# Design review: a minibinder for a Streptomyces DUF4259 protein

The target is a DUF4259 domain-containing protein from Streptomyces, possibly a single domain of it.

Target sequence: MNVTSSQWRDNPRLAQWLAAQEEAFSAWRQATAGTWDFSPASLDRLEEVLMSRYASAEEAEAAHEDPFMTVAVWYLGETVRRAHPDAVWSCSPTPGEGLYARTTPLLTYAVETLDDDVREEIEEREEEYDEILPLRDPTEDIQALHVSDRHLREALEEFAEFQEYLDSAAG

Starting binder sequence: LTNEEKVELYLEYFKKAAKIKRDVEAEFERALEALRGSSESAKRNAYLEYLRKLNNQQSAARREYEAKL

This is the structural model for those sequences.
Amino acid sequence: MNVTSSQWRDNPRLAQWLAAQEEAFSAWRQATAGTWDFSPASLDRLEEVLMSRYASAEEAEAAHEDPFMTVAVWYLGETVRRAHPDAVWSCSPTPGEGLYARTTPLLTYAVETLDDDVREEIEEREEEYDEILPLRDPTEDIQALHVSDRHLREALEEFAEFQEYLDSAAG
Amino acid sequence: LTNEEKVELYLEYFKKAAKIKRDVEAEFERALEALRGSSESAKRNAYLEYLRKLNNQQSAARREYEAKL
Repeated sequence: MNVTSSQWRDNPRLAQWLAAQEEAFSAWRQATAGTWDFSPASLDRLEEVLMSRYASAEEAEAAHEDPFMTVAVWYLGETVRRAHPDAVWSCSPTPGEGLYARTTPLLTYAVETLDDDVREEIEEREEEYDEILPLRDPTEDIQALHVSDRHLREALEEFAEFQEYLDSAAG
Repeated sequence: LTNEEKVELYLEYFKKAAKIKRDVEAEFERALEALRGSSESAKRNAYLEYLRKLNNQQSAARREYEAKL
């Protein structure tokens, strides 16, 4: 699985996307009511803003290239990344085909930072290695708000639970 | 519950959630293939059904896990 490869975490497409969202965030933050401090409470606020701005999952999906939406996607993912040191941005280094080709950046767990014995123990328990790592796609999270009872702050909770699992496995 | 029992319950949940993701994604990919040449609206509807199915099934797995804690 290429998601953990260095090319997926360090490539021009990812770097350009991250820089563009960070640059746009200053104006976005000033134009969007509320405090945007990358806290769990700010994710509840983001959810309220997105639910108010997009009336349906179809509207949210149709807006996937709108500058407002792409900064919101970045904000959700960046909030997770800032809260969890081993969470890293990742995207395919090559443009995908079609609307649903998973070319939007997402968050993965930096598997190479795990201690070798922790990683080996997990792999012995998991025959399908790539199923043991949290993957968080903030684009999907936001687009699912209208068709799910899950909340954006759950992205933070899932990474925290995975970290507790790793800590227990190492113990 | 002991910490060891909680770890095993989490691992069962995580594996189930990952399998759900893989299976639902495979269904979506097959749906997109069947919609080759179809409208963008039809493909979008398939994607939105994918999101609904994925989140509903993963939430159900989460509730089962929480009930065992």

Every structure and outcome described here was computed, and none rests on a binding measurement.

## Round 1: Y10F/L48I

In the binder's first helix, Y10 lay against target E161, F162 and Y165. In its second helix, L48 rested on target A57 and E58. The prediction was that binding would improve if Y10F/L48I was introduced, and this variant became the incumbent.

F10 kept target E161 and F162 but lost Y165, while I48 retained the leucine's partners. Binder Y13 gained a hydrogen bond to target E158. Both substitutions preserved the general shape of the side chain, so a subtle adjustment of fit seemed likely, though neither could be credited alone.

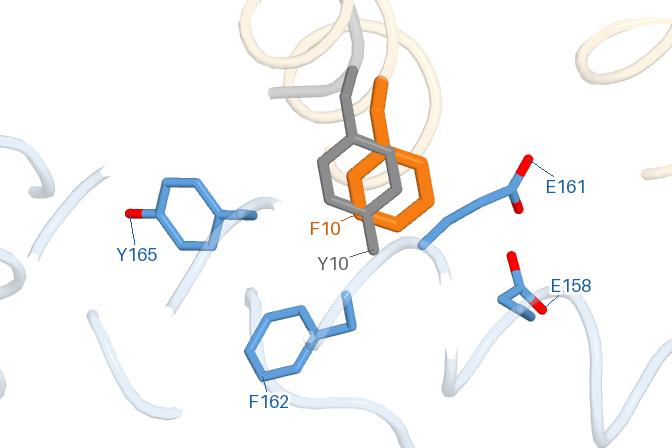
Y10F beside target E158, E161, F162 and Y165, with the old side chain in gray, the new one in orange and target residues in blue. Throughout, dashed lines are the polar contacts of just the one model drawn; a bond that most other predictions lack is treated as absent in the text.

## Round 2: K15F/Y50Q

Binder K15 formed a salt bridge with target E126, and binder Y50 lay against target E140 and hydrogen-bonded to it. With K15F/Y50Q introduced, predicted affinity fell sharply, and the incumbent stayed.

F15 touched target I122, R125 and E126 but could not pair with a charge, and Q50 only grazed target E140. The added nonpolar surface apparently did not make up for the lost polar interactions.

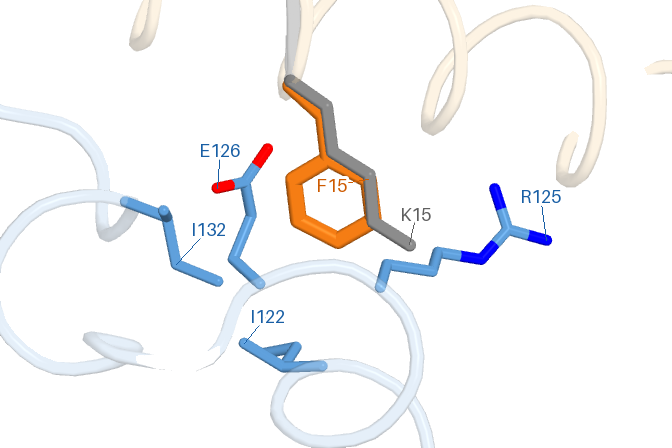
K15F with target I122, R125, E126 and I132.

## Round 3: F14R/K43H/N55G/E66Q

Binder F14 sat against target I132, L133 and P134, and binder N55 against target S148 and R150. On the second helix, K43 just reached target Y100 and E66 had no lasting partner. The thing to know about this set was that it strengthened the modelled interaction. It became the incumbent, carrying Y10F/L48I with it.

R14 kept target I132 and added a salt bridge to E158, while H43 settled against target L99. G55 and Q66 made only glancing contact, and binder F10 regained target Y165. Adding arginine and removing a glutamate plausibly suited this acidic surface, but the four contributions could not be separated.

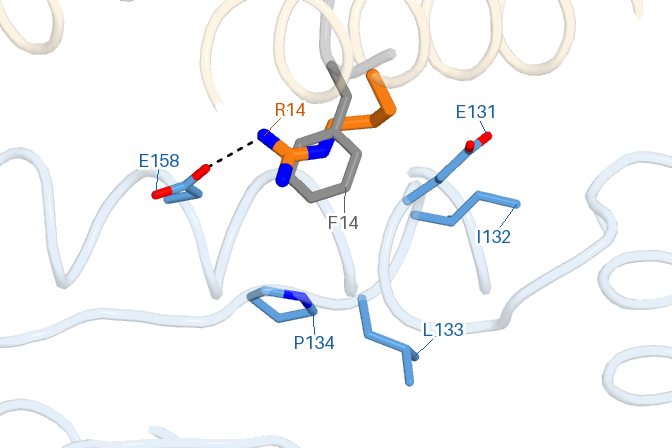
F14R with target E131, I132, L133, P134 and E158.

## Round 4: F10D/R14Q/Y47N/R62L

Binder F10 lay on target E161, F162 and Y165, and R14 bridged to target E158. Binder Y47 touched target E61 and Y100 and hydrogen-bonded to Q143, while R62 paired with target E157 and E161. The F10D/R14Q/Y47N/R62L variant showed far poorer predicted binding and was dropped.

The model could not place this binder reliably, so no new contacts could be read. Removing two aromatic rings and two positive charges, while putting an aspartate near target E161, probably undermined both helices at once.

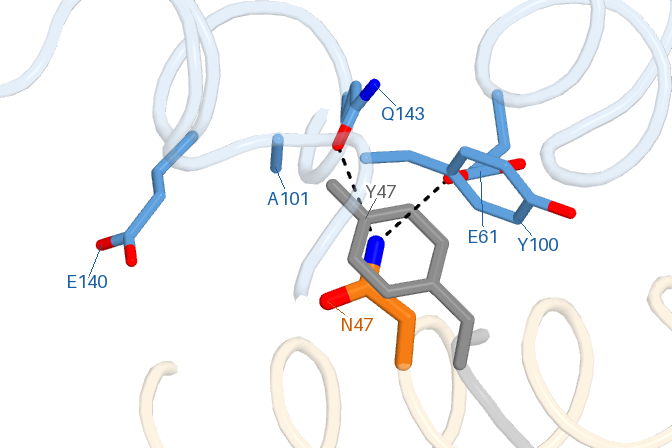
Y47N with target E61, Y100, A101, E140 and Q143.

## Round 5: L11E/R22F/R44Y/Q58L

Binder L11 nestled among target R125, I132 and Y165. Binder R22 and R44 formed salt bridges with target E131 and E61 respectively, and Q58 hydrogen-bonded to target R150. Versus the incumbent, this variant was predicted to bind much worse, and it was not kept.

E11 gained a salt bridge to target R125 and a hydrogen bond to Y165 but left I132. F22 found no stable partner, while Y44 and L58 touched target E61 and R150 without the former polar bonds. Placing a charge at a nonpolar position while removing charges that matched the target was a plausible cause.

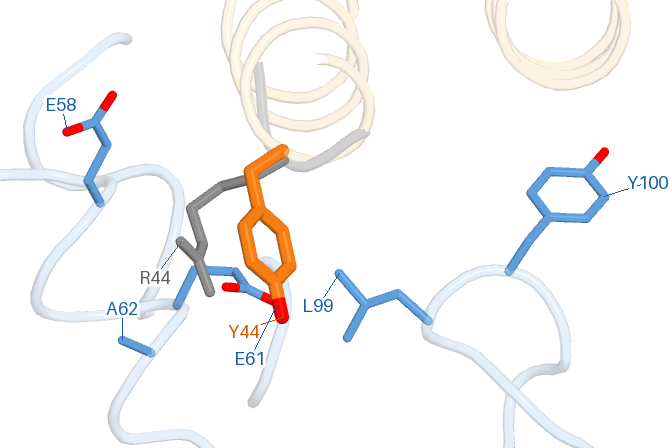
R44Y with target E58, E61, A62, L99 and Y100.

## Round 6: E25D/S59R

Binder E25 paired with target R102, and binder S59 hydrogen-bonded to target D149. If E25D/S59R was introduced, binding was expected to stay about the same, so the incumbent remained.

The shorter D25 lost its partner. R59 reached target E154 for a salt bridge and bonded to the backbone of target D149. Elsewhere, binder R14 let go of target E158 and binder Y50 of target E140. Gains may have offset losses, and neither of those contacts looked indispensable.

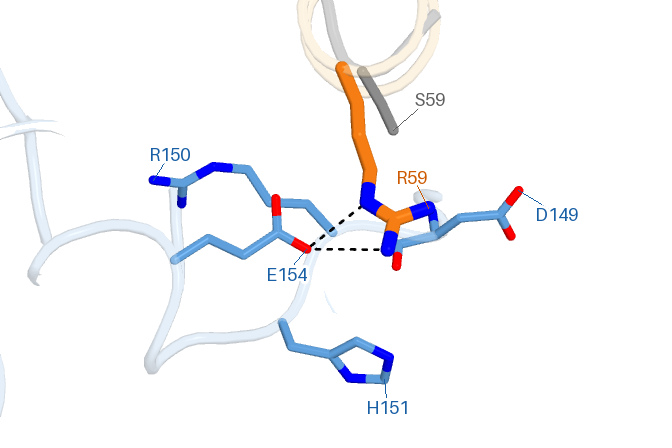
S59R with target D149, R150, H151 and E154.

## Round 7: R22N/L54Q

Binder R22 held its salt bridge to target E131, whereas binder L54 only brushed target E140 and R150. With R22N/L54Q introduced, computed affinity held steady, and the incumbent was unchanged.

N22 had no persistent contact and Q54 stayed marginal. The bridge to target E131 therefore seemed expendable, perhaps because ion pairs exposed to water often contribute little. This made its loss an unlikely sole explanation for round 5.

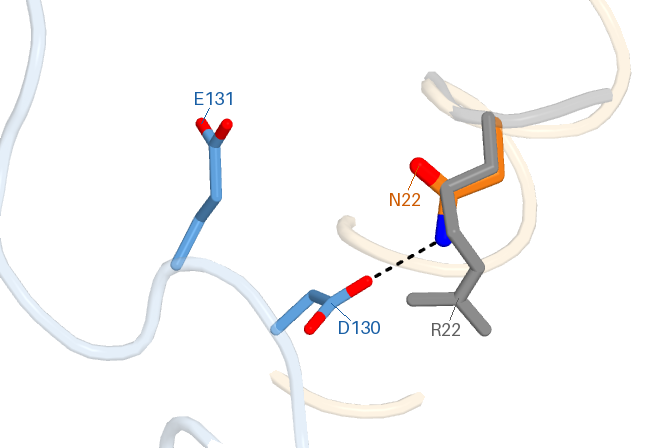
R22N with target D130 and E131.

## Round 8: R14H/K15I/R22G/R63P

Binder R14 touched target I132 and paired with E158, while K15 had no regular partner in the incumbent. Binder R22 and R63 bridged to target E131 and D149 respectively. The thing to know about these substitutions was that together they greatly weakened the predicted interaction, and none was carried forward.

H14 bonded to the backbone of target I132 and I15 touched target Y129, but G22 and P63 made no lasting contact. Binder N56 also lost its backbone bonds to target V147 and D149. Four basic residues had gone, and glycine and proline both tend to destabilize helices, so charge and fold may each have suffered.

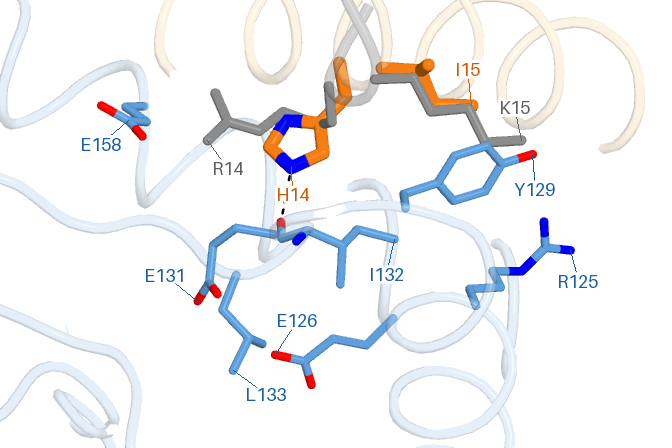
R14H/K15I with target R125, E126, Y129, E131, I132, L133 and E158.

## Round 9: R14E/A18L/R62V/Y65W

Binder R14 paired with target E158, and binder R62 with target E157 and E161. Binder A18 rested on target E131, and Y65 skimmed target E161. The R14E/A18L/R62V/Y65W variant showed much poorer modelled binding and was set aside.

E14 turned to target R125 for a salt bridge. L18 spread over target Y129, E131 and L133, V62 touched target E158, and W65 leaned on target E161. Binder N3 and V7 lost hold of the target's S168 and A169 region. Extra bulk apparently could not compensate for losing both arginines facing the acidic helix.

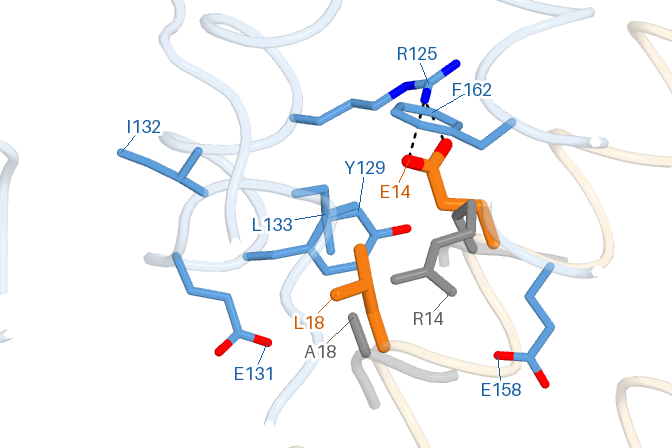
R14E/A18L with target R125, Y129, E131, I132, L133, E158 and F162.

## Round 10: R14N/K15N

Binder R14 contacted target I132 and E158, and its neighbor K15 had no fixed partner. Versus the incumbent, R14N/K15N was predicted to bind worse, and it was not adopted.

N14 bonded to the backbone of target I132, and N15 touched target Y129. Binder N3 and V7 again slipped from the region of target S168 and A169. Reduced positive charge and asparagine's low helix propensity were both possible reasons.

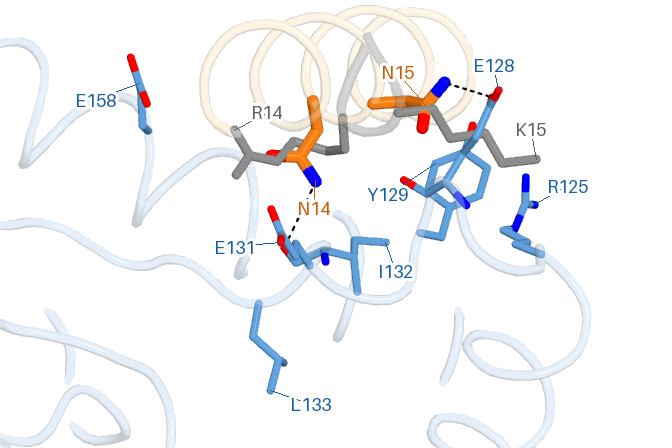
R14N/K15N with target R125, E128, Y129, E131, I132, L133 and E158.

## Round 11: V7T/F10Y/K15R/S41E

Binder V7 sat against target Y165, S168 and A169, and F10 against target E161, F162 and Y165. Neither binder K15 nor S41 engaged the target consistently. If these four substitutions were introduced, binding was predicted to remain much as it was. The incumbent stood.

T7 and Y10 kept the same partners, R15 grazed target R125, and E41 stayed free. Preserving shape at 7 and 10 and charge at 15 probably explained the tolerance. The return of tyrosine also suggested that Y10F was not essential in this background.

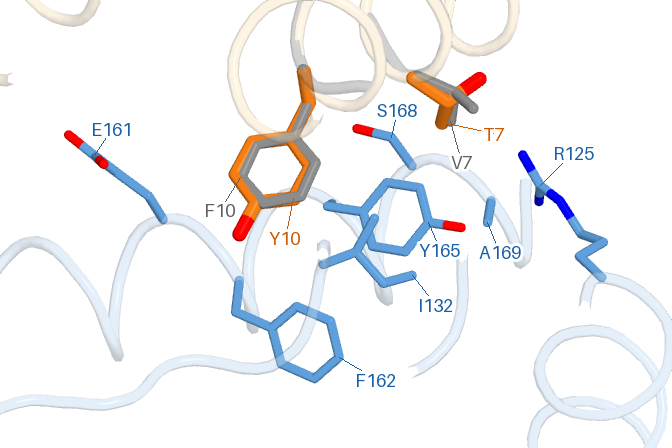
V7T/F10Y with target R125, I132, E161, F162, Y165, S168 and A169.

## Round 12: V7I/L32W

Binder V7 contacted target Y165, S168 and A169, while binder L32 hardly reached target Y100. With V7I/L32W introduced, predicted affinity held about level, leaving the incumbent in place.

I7 additionally reached target R125, and W32 lay against target L99, though binder R44 lost its bond to the backbone of target Y100. Both positions seemed to have room for larger side chains without clearly profiting from them.

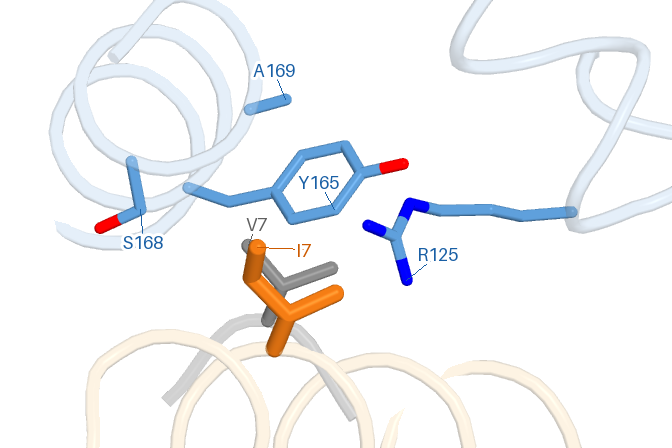
V7I with target R125, Y165, S168 and A169.

## Round 13: E25I/F28H/L32R/L51F

Binder E25 paired with target R102, F28 rested on target Y100, and L32 lay at that ring's fringe. Binder L51 covered target E140, Q143 and A144. The thing to know about this combination was that it left the computed interaction essentially alone, and the incumbent was retained.

I25 and H28 moved to target L99, R32 touched target G98, and F51 kept the leucine's partners. Binder Y47 lost its hydrogen bond to target Q143. The target loop around Y100 appeared to accept several arrangements, and position 51 accommodated a larger hydrophobic group.

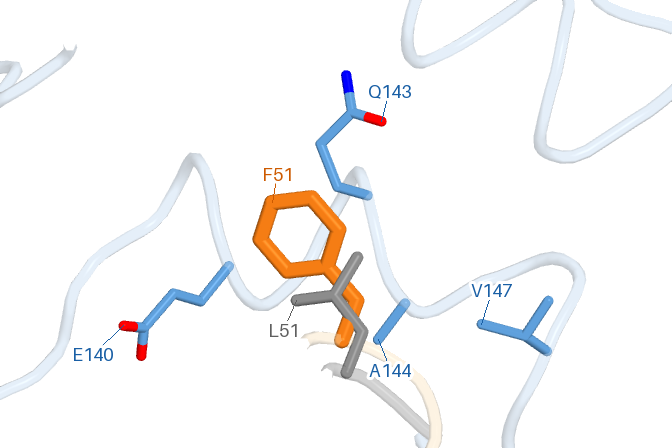
L51F with target E140, Q143, A144 and V147.

## Round 14: F28L/Y47E

Binder F28 and Y47 both touched target Y100, and Y47 also contacted target E61 and Q143. The F28L/Y47E variant showed poorer predicted binding and went no further.

L28 only brushed target L99, and E47 lost the tyrosine's packing while placing a negative charge near target E61. Round 13 had tolerated both a change at 28 and loss of the Q143 hydrogen bond. The missing ring and charge repulsion at 47 were thus the likelier causes, though neither was isolated.

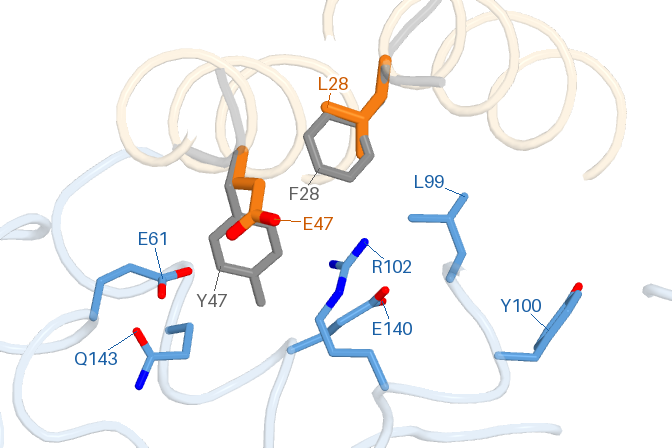
Y47E/F28L with target E61, L99, Y100, R102, E140 and Q143.

## Round 15: Y13F/H43P

Binder Y13 made slight contact with target E161, and binder H43 lay against target L99. Versus the incumbent, Y13F/H43P was predicted to bind about equally well and did not replace it.

F13 remained peripheral, and P43 just grazed target Y100. The contact with target L99 therefore looked optional. Proline may have been tolerated because position 43 lay near the start of the second helix, where it disrupts less than it would farther along.

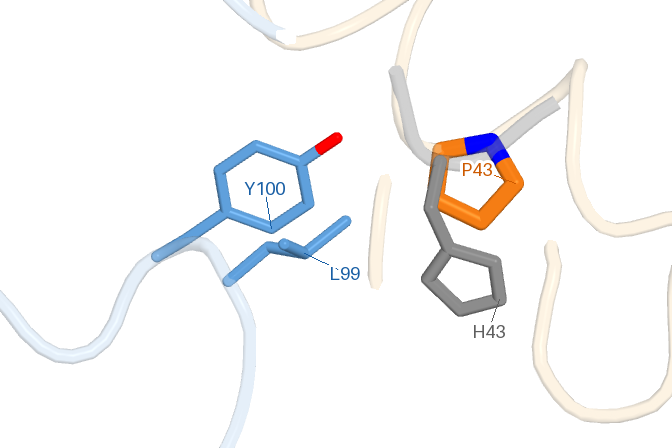
H43P with target L99 and Y100.

## Round 16: R14E/A18N

Binder R14 lay against target I132 and paired with E158, while binder A18 touched target E131. If R14E/A18N was introduced, binding was predicted to weaken, so the incumbent stayed.

E14 kept target I132 but now sat near the like charge of E158. N18 gained hydrogen bonds to the backbones of target E131 and L133, while binder N3 and V7 again lost the S168 and A169 region. As in round 9, an acid at 14 seemed poorly suited, although position 18 had changed both times.

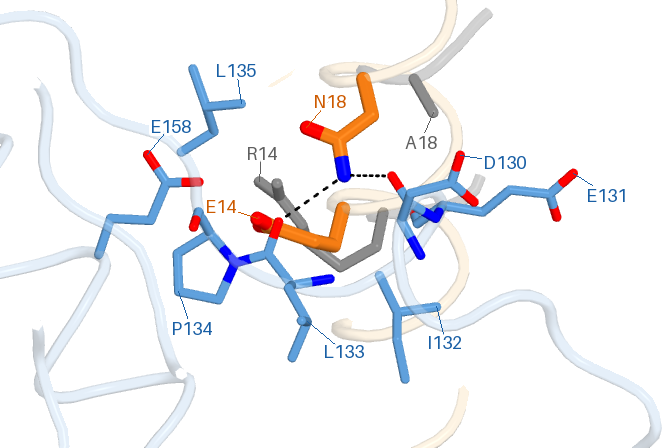
R14E/A18N with target D130, E131, I132, L133, P134, L135 and E158.

## Round 17: V7R/F10Y/L11F/K15R

Binder V7, F10 and L11 clustered around target Y165, with L11 also touching target R125 and I132. Binder K15 had no settled contact. With these substitutions introduced, modelled affinity was little changed, and the incumbent was kept.

R7 retained the valine's partners and bridged to target E121, but came close to the positive target R125. Y10 bonded to the backbone of target I132, F11 spread to target E121, I122 and E127, and R15 paired with E127. Binder E25 lost its bridge to target R102. The contacts did not clearly explain why this broader interface brought no gain.

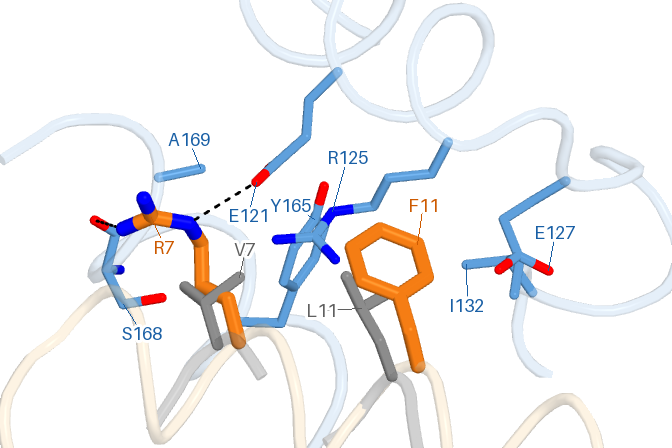
L11F/V7R with target E121, R125, E127, I132, Y165, S168 and A169.

## Round 18: K6Y/F10H/R14T/R52E

Binder K6 skimmed target S168, and F10 lay on target E161, F162 and Y165. Binder R14 contacted target I132 and E158, and R52 rested on target V147. The thing to know about this set was that it left predicted binding about where it had been, and the incumbent held.

Y6 settled against target E164 and Y165, while H10 and E52 kept their predecessors' partners. T14 retained target I132 and bonded to the backbone of E131, and binder R62 picked up target E158. Arginine at 14 was thus not required, possibly because these new contacts compensated.

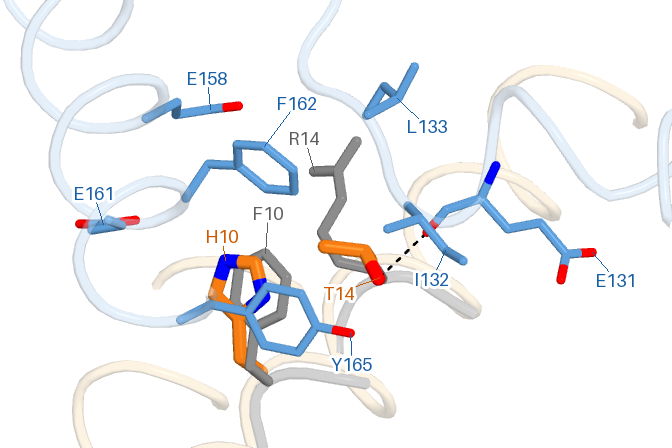
F10H/R14T with target E131, I132, L133, E158, E161, F162 and Y165.

## The final design

The best design was the incumbent from round 3, carrying Y10F/F14R/K43H/L48I/N55G/E66Q. It was predicted to bind far better than the starting binder, with a confidently modelled interface.

Final binder sequence: LTNEEKVELFLEYRKKAAKIKRDVEAEFERALEALRGSSESAHRNAYIEYLRKLGNQQSAARREYQAKL

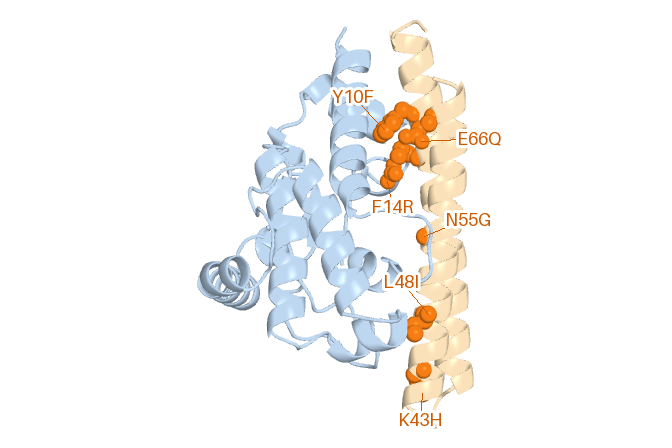
The final complex, with the target in pale blue, the binder in pale orange and side chains that differ from the start as orange spheres.

## What this target wants from a binder

On the first helix, the predictions favored packing around target F162, Y165 and I132. That meant a ring at binder position 10 (phenylalanine, tyrosine or histidine) and leucine or phenylalanine at 11, with more freedom at 7. Arginine at 14 suited target I132 and E158, although threonine was tolerated alongside other changes. Only lysine or arginine at 15 appeared in variants that held their predicted affinity.

On the second helix, they favored tyrosine at 47 against target E61, Y100 and Q143, and a hydrophobic side chain at 51 over target A144. The best design also had isoleucine at 48, tyrosine at 50, and arginines at 44, 62 and 63 facing target E61, E157/E161 and D149 respectively. Binder positions 22, 25, 28, 32 and 43 looked more adaptable.

The predictions disfavored variants with acids at binder positions 10, 11, 14 or 47, those that removed several positive charges together, and one that put glycine at 22 and proline at 63. Added bulk or extra contacts often brought no gain. Every round changed several residues, so these preferences remain inferences from combinations.